The target was a transcriptional regulator from Burkholderiales.

Target sequence: MDPNPIDQAAAIVGSKASLAHLLGVTRAAVGQWSDSGRRVPAEHCPRIEAATKGAVRCEDLRPDVPWQVLRCGPRATGDAVHVLEGGVNAVQAA

Starting nanobody, numbered sequentially rather than by an antibody scheme: QVQLVESGGGLVQVGGSLRLSCVVSGSVDSLIYIGWYRQAPGKRREMVADIIGESYIRYAGSVKGRFTISRDNAKKTSYLQMNNVKPEDTGVYYCRLKRYRTYWGQGTQVTVSS

The two are predicted to dock like this:
């Protein structure tokens, strides 16, 4: 079995304990995200993504959340918006 | 703009050795994740080895004990040392970097001949 995203994040930051400290949660909580069917709370995903420099992404952690809404919102970096208003602001895909 | 360039592929005899290199260029401060994959004709690209974080290294079972992955962060380079190669090691080898998205190299062909 391939390592789940929490195991990968823990390996990157050093340990499950280090990951728990980073997120302000208990080591036991991280263990539950790793071992059981409990999903990591969506609120922690952006910090995990940042801490791993995007090696583990929000989409890896919670594929059930529509993260693309946040990545392509009104302040998009120019992807997918080819409007007639004289400018081309392509939004870069993450 | 991040680019990955593999090199070192070629023809190698069964039981021989070959060293592949992957040079990462562009605005990348570290190779937190770097991996090697391979693809034989008609097959899916499969993981061969990767390095995750500081020291977590994985190998596919089929290459364990024969291949060694390494990383030189100063040179932004990953190496795959292939020893005791077998015919089933034939394929195109790609390096993979994960950093907010996945980056792939163009690949380097390895052909194992008897």
């Amino acid at each position: 079995m391939d390592p789940n995203p929490i195991d990968q994040a823990a390996a990157i930051v050093g340990s499950k304990a280090s990951l728990a400290h980073l997120l302000g949660v208990t080591r036991a909580a991280v263990g539950q995200w790793s071992d059981s069917g409990r999903r990591v709370p969506a609120e922690h995903c952006p910090r995990i993504e940042a801490a791993t420099k995007g090696a583990v992404r929000c989409e890896d952690l919670r594929p059930d959340v529509p993260w693309q809404v946040l990545r392509c919102g009104p302040r998009a970096t120019g992807d997918a918006v080819h409007v007639l208003e004289g400018g081309v602001n392509a939004v870069q895909a993450a | 703009q991040v680019q990955l360039v593999e090199s070192g592929g070629g023809l190698v005899q069964v039981g021989g050795s070959l060293r592949l290199s992957c040079v990462v260029s562009g605005s990348v401060d570290s190779l937190i994740y770097i991996g090697w994959y391979r693809q034989a004709p008609g097959k899916r690209r499969e993981m061969v080895a990767d390095i995750i974080g500081e020291s977590y290294i994985r190998y596919a079972g089929s290459v364990k004990g024969r291949f060694t992955i390494s990383r030189d962060n100063a040179k932004k380079t990953s190496y795959l040392q292939m020893n005791n190669v077998k015919p089933e090691d034939t394929g195109v080898y790609y390096c993979r970097l994960k950093r907010y998205r996945t980056y792939w190299g163009q690949g380097t062909q390895v052909t194992v001949s008897s």

All structures and binding changes described here were predicted by computation, not measured.

Modeling suggested that, upon Tyr56→Phe, the binder retained its affinity for the target. Both rings at this CDR2 position rested against the target's Ala11, so the hydroxyl seemed to add little to a nonpolar contact. The binder's Arg58 also picked up a contact with target Asp2, but the starting sequence remained the working design.

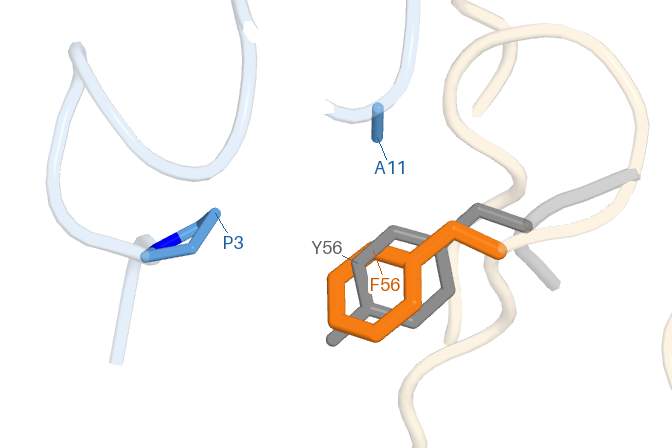
Tyr56→Phe beside Pro3 and Ala11, with the old side chain in gray, the new one in orange and target residues in blue. Only one of the repeated predictions is pictured each time, with dashes for its possible hydrogen bonds; the description keeps to bonds found in a majority of the models.

Variant Arg58→Glu, assessed against the target, showed a large predicted loss in affinity. The CDR2 arginine had lain against target Pro3, whereas the glutamate variant could not be placed reliably. Repulsion from the target's nearby Asp2 was a plausible cause, though only an inference. Arg58 stayed.

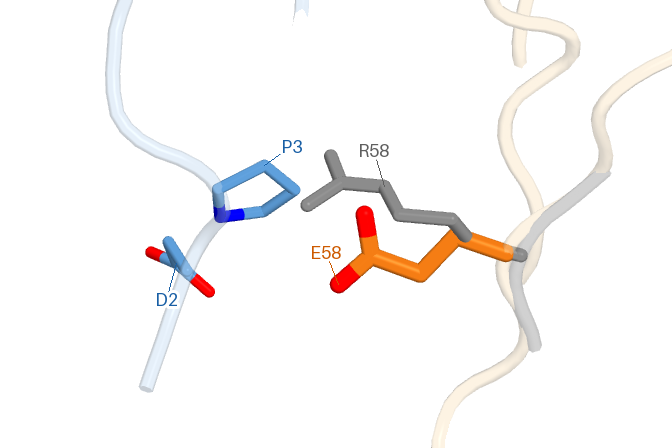
Arg58→Glu laid onto the earlier design's pose, near target Asp2 and Pro3.

The Tyr100→Leu variant lost a great deal of computed affinity and was dropped. In CDR3, Tyr100 had contacted the target's Glu49, Lys53 and Gly54, with backbone hydrogen bonds to Gly54 and Arg57. Leucine yielded no trustworthy binding geometry. Its branched side chain may have fitted poorly where the two backbones met.

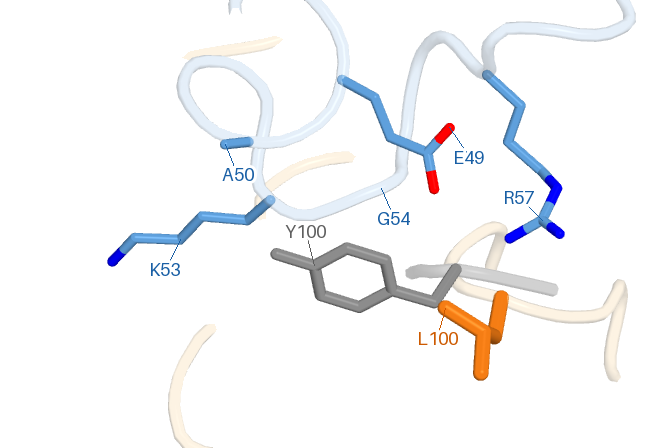
Tyr100→Leu with target Glu49, Lys53, Gly54 and Arg57.

Carrying Asp29→Gln, the nanobody was predicted to bind about as well as the working design, which kept its aspartate. That CDR1 residue had formed a salt bridge with target Lys53, while the neutral glutamine found no lasting partner. The bridge was apparently worth little, as is common for charge pairs that compete with water.

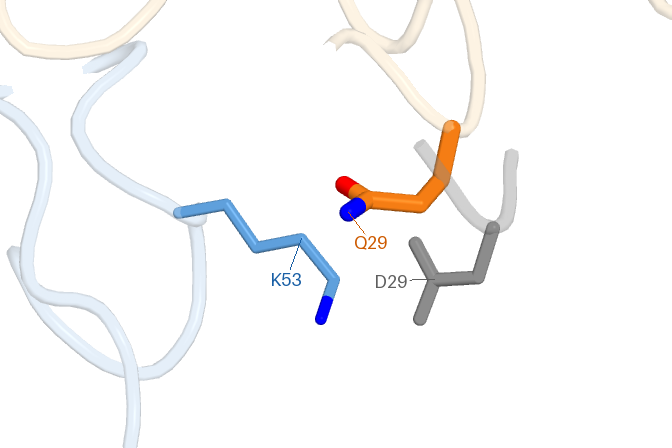
Asp29→Gln and the target's Lys53.

With Ser30→Arg in place, the binder appeared in the model to match the working design. Neither side chain at this CDR1 position engaged the target consistently. The bridge from binder Asp29 to target Lys53 disappeared, again at no evident cost, and the mutation was not kept.

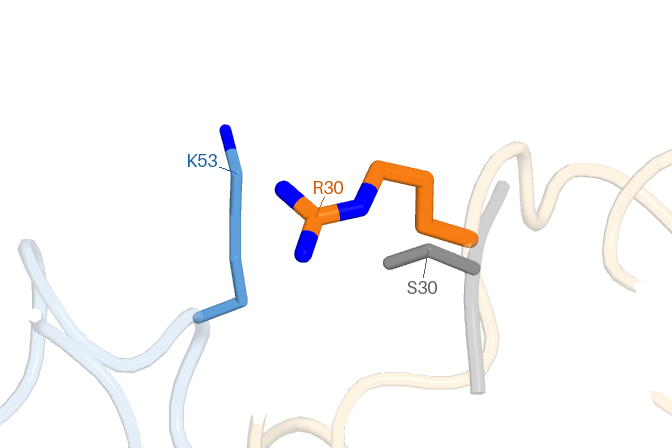
Ser30→Arg, shown with target Lys53.

When Arg99→Tyr was put into the binder, predicted affinity rose sharply. The CDR3 arginine had only grazed target Lys53, Gly54 and Ala55, but tyrosine settled against Lys53. A ring can cover the hydrocarbon stem of a lysine without bringing a second positive charge close, which may explain the gain.

Contacts also appeared elsewhere: binder Ile52 met target Pro3, binder Arg58 hydrogen-bonded to the backbone of target Met1, and binder Arg96 formed a salt bridge with target Asp2. This variant became the working design.

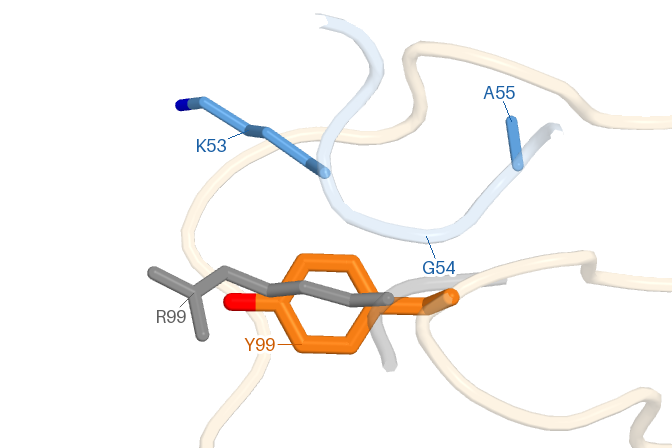
Arg99→Tyr alongside target Lys53, Gly54 and Ala55.

Modeling indicated that, upon Ile32→Pro, the binder lost affinity, so the variant was set aside. In CDR1, isoleucine had touched target Ile12 and Lys53; proline touched Ile12 and Ala55, and binder Ser30 gained a hydrogen bond to Lys53. The likelier cost lay in CDR3, where Arg96 and Lys98 lost their salt bridges to target Asp2, and Lys98 also lost its hydrogen bond to target Gln8.

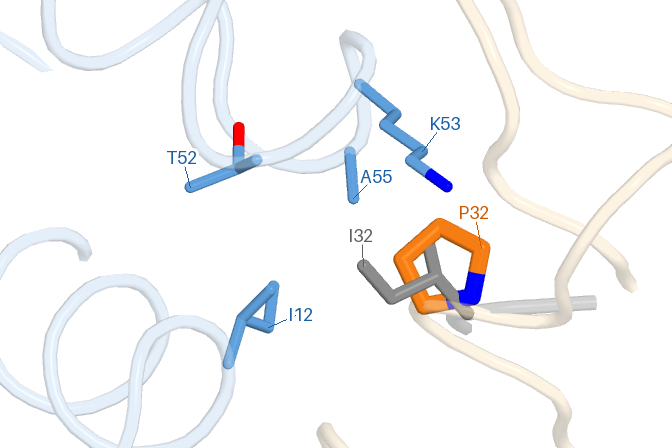
Ile32→Pro among target Ile12, Thr52, Lys53 and Ala55.

For variant Tyr100→Arg, the calculation gave a large loss in affinity. Backbone hydrogen bonds to target Lys53 and Arg57 survived, but the one to Gly54 went, as did the packing against Lys53 and Gly54. A long cation may have sat badly near two basic target residues and, as suspected for leucine, disturbed the backbone pairing. Tyrosine was retained.

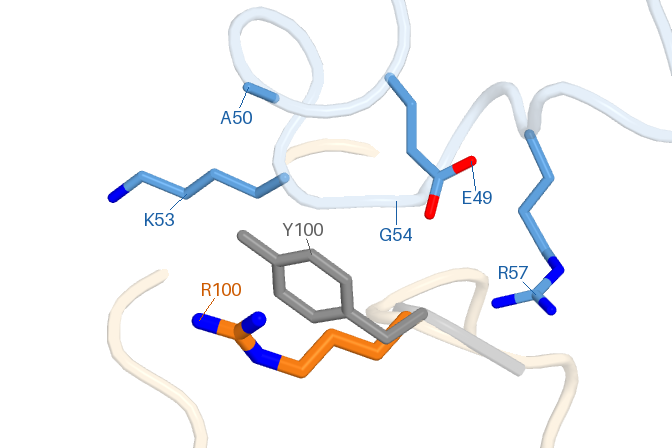
Tyr100→Arg with target Glu49, Lys53, Gly54 and Arg57.

The Arg101→Tyr variant lost much of its predicted affinity and was discarded. This CDR3 arginine had merely brushed target Gly54 and Arg57, and tyrosine made no stable contact, so the local picture explained little. The effect may have been indirect, since binder Ile52 left target Pro3, and the bridges from binder Arg96 and Lys98 to target Asp2 broke.

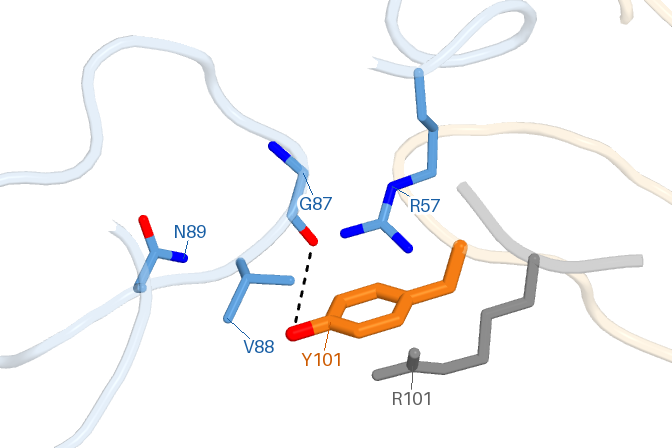
Arg101→Tyr with target Arg57, Gly87, Val88 and Asn89.

Carrying Tyr99→Gln, the nanobody was expected to bind far more weakly than the working design. Glutamine only skimmed target Lys53 and Gly54, while binder Ile52 lost target Pro3 and binder Lys98 lost its bridge to target Asp2. Because glutamine is neutral, removing arginine's charge was probably not enough to explain the earlier gain here. The ring itself seemed to matter, and Tyr99 stayed.

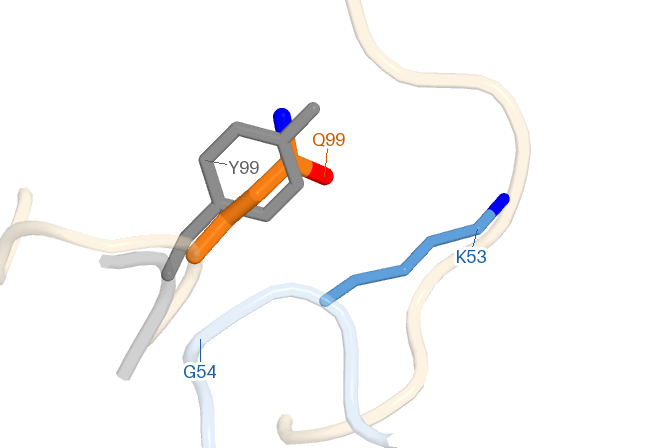
Tyr99→Gln next to target Lys53 and Gly54.

With Tyr33→Phe in place, the binder was predicted to outbind the working design. The CDR1 tyrosine had made only glancing contact with target Asp2 and Ala55, whereas phenylalanine pressed against Gln8 and Ala55. Binder Arg58 also gained a salt bridge to target Asp2. Burying a hydroxyl is costly without a good partner, so removing it may have let the ring sit closer. Phe33 joined Tyr99 in the working design.

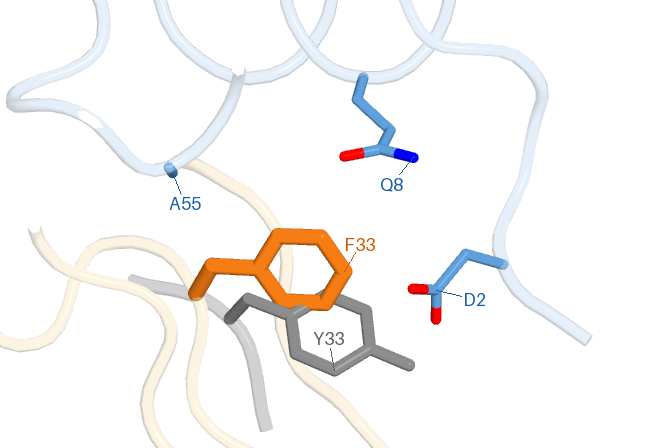
Tyr33→Phe with target Asp2, Gln8 and Ala55.

When Tyr100→Gly was introduced, computed affinity held. Packing against target Lys53 and Gly54 vanished with the ring, yet the backbone hydrogen bonds to Lys53, Gly54 and Arg57 all remained. This suggested that the position worked mainly through its backbone, which tyrosine and glycine could present properly and leucine and arginine perhaps could not, although those were tried in earlier designs. The working design kept Tyr100.

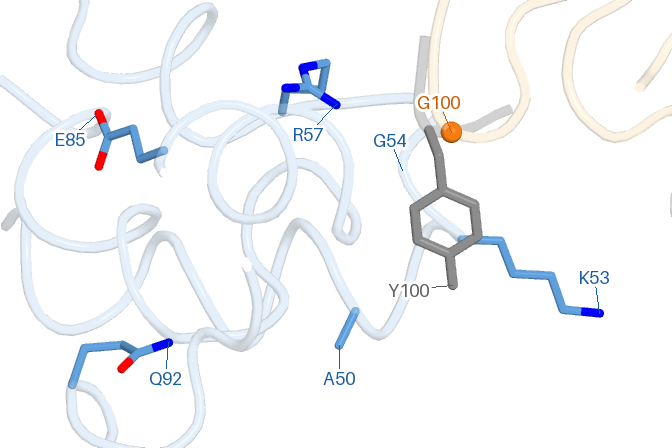
Tyr100→Gly with target residues including Lys53, Gly54 and Arg57.

Modeling suggested that, upon Lys98→Ser, the binder suffered a steep loss of affinity. This CDR3 lysine had formed a salt bridge with target Asp2, hydrogen-bonded to Gln8 and the backbone of Ala55, and leaned on Ala55 as well. No dependable complex emerged with serine, which presumably lacked both the reach and the charge to tie those residues together. Lys98 was kept.

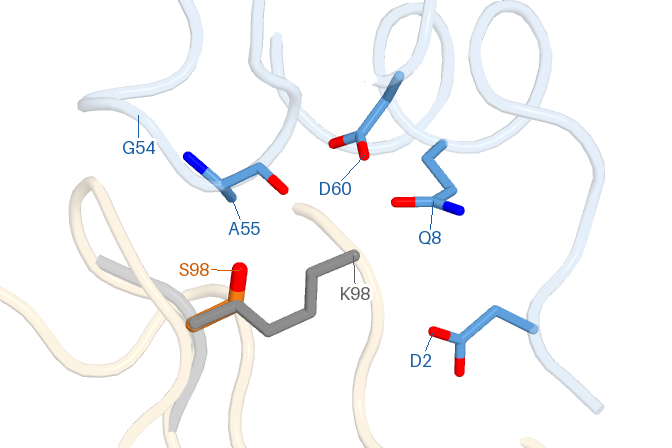
Lys98→Ser laid onto the earlier design's pose, with target Asp2, Gln8, Gly54, Ala55 and Asp60.

Variant Ile32→Pro, now assessed in the design carrying Phe33, showed a predicted gain in affinity and became the working design. Isoleucine had been lying against target Thr52, Lys53 and Ala55; proline lay against Ile12 and Ala55. Binder Phe33 traded target Ala55 for Asp2, binder Ile52 and Tyr56 reached target Gln8 and Pro3 respectively, and binder Arg58 gave up its bridge to Asp2.

The same mutation had been unfavorable beside Tyr33, and the two backgrounds differed only by that hydroxyl. This time Arg96 and Lys98 held on to target Asp2. Proline restricts the backbone, and the resulting loop shape may have suited the interface only with phenylalanine next door.

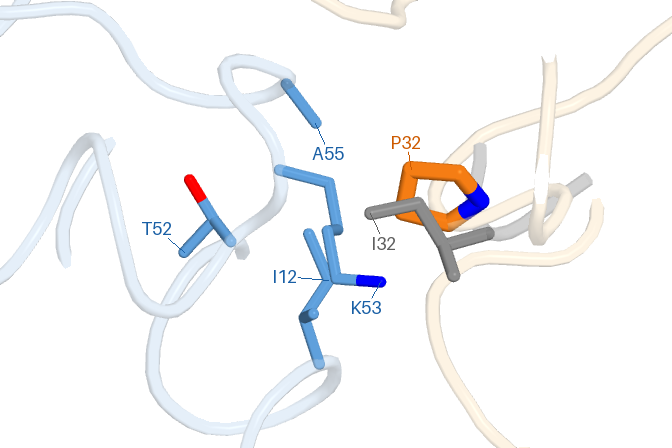
Ile32→Pro with target Ile12, Thr52, Lys53 and Ala55.

The Asp29→Ser variant kept its modeled affinity and was not adopted. The salt bridge to target Lys53 gave way to a faint contact with the same residue. As with glutamine, the result implied that a negative charge here was dispensable.

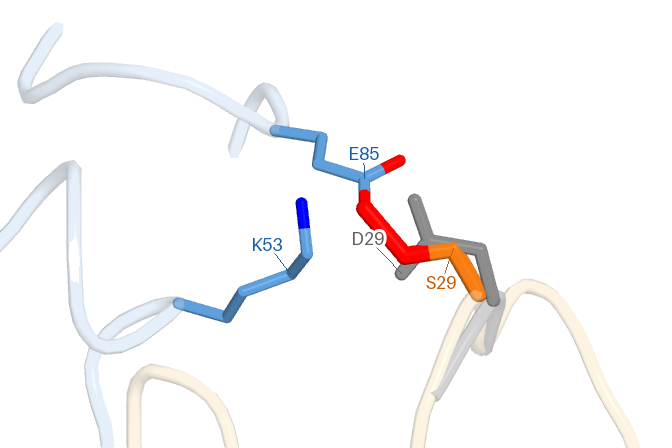
Asp29→Ser with target Lys53 and Glu85, the old binder laid onto the new pose.

Carrying Pro32→Tyr, the nanobody was predicted to be a weaker binder than the working design. Tyrosine still touched target Ile12 but exchanged Ala55 for Thr52 and Lys53. Binder Lys98 gained a salt bridge to target Asp60, while binder Ile52 lost target Ala11. The new contacts evidently did not compensate, perhaps because compact proline fitted better beside Phe33, and Pro32 stayed.

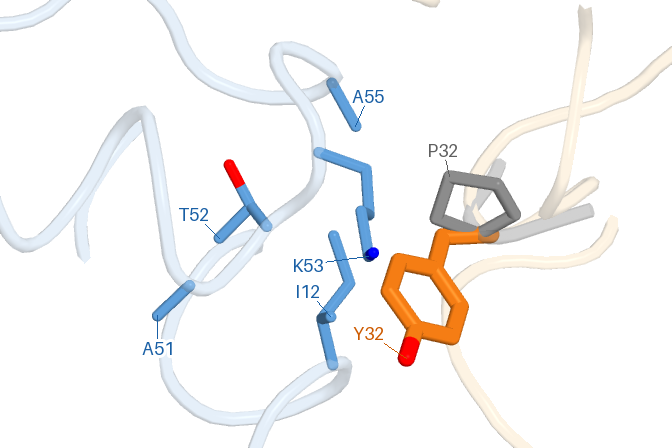
Pro32→Tyr among target Ile12, Thr52, Lys53 and Ala55.

The best design overall was Ile32→Pro/Tyr33→Phe/Arg99→Tyr, which was predicted to bind far better than the starting nanobody and had a confidently modeled interface.

Final sequence: QVQLVESGGGLVQVGGSLRLSCVVSGSVDSLPFIGWYRQAPGKRREMVADIIGESYIRYAGSVKGRFTISRDNAKKTSYLQMNNVKPEDTGVYYCRLKYYRTYWGQGTQVTVSS

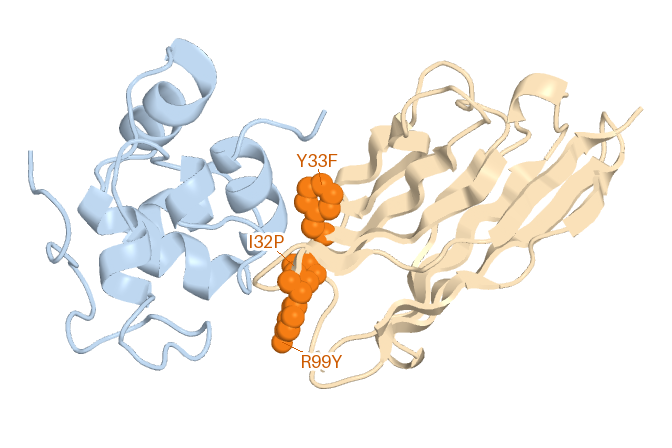
The whole final complex, with the target in pale blue, the binder in pale orange and the side chains that differ from the start as orange spheres.

The predictions favored a binder that held the target's N-terminal residues, its helical patch of Gln8, Ala11 and Ile12, and its loop from Lys53 to Ala55 together. CDR3 carried much of this, with a long cation at 98 linking target Asp2, Gln8 and Ala55, an aromatic ring at 99 against target Lys53, and a residue at 100 that preserved backbone pairing, either tyrosine or glycine. Arginine was preferred at binder positions 58 and 101. Binder Arg96 and Tyr37 engaged target Asp2, and binder Asp50 put a like charge near it, but none of these three was varied.

Against the helical patch, the model favored nonpolar side chains: phenylalanine at 33, proline at 32 once Phe33 was present, and either ring tried at 56, alongside the unvaried Ile52. Positions 29 and 30 were indifferent to the changes made. The choices to avoid were glutamate at 58, serine at 98, arginine or glutamine at 99, leucine or arginine at 100, and tyrosine at 32 or 101. More broadly, predicted affinity fell whenever Lys98 lost its hold on target Asp2, even when the mutation lay in another loop.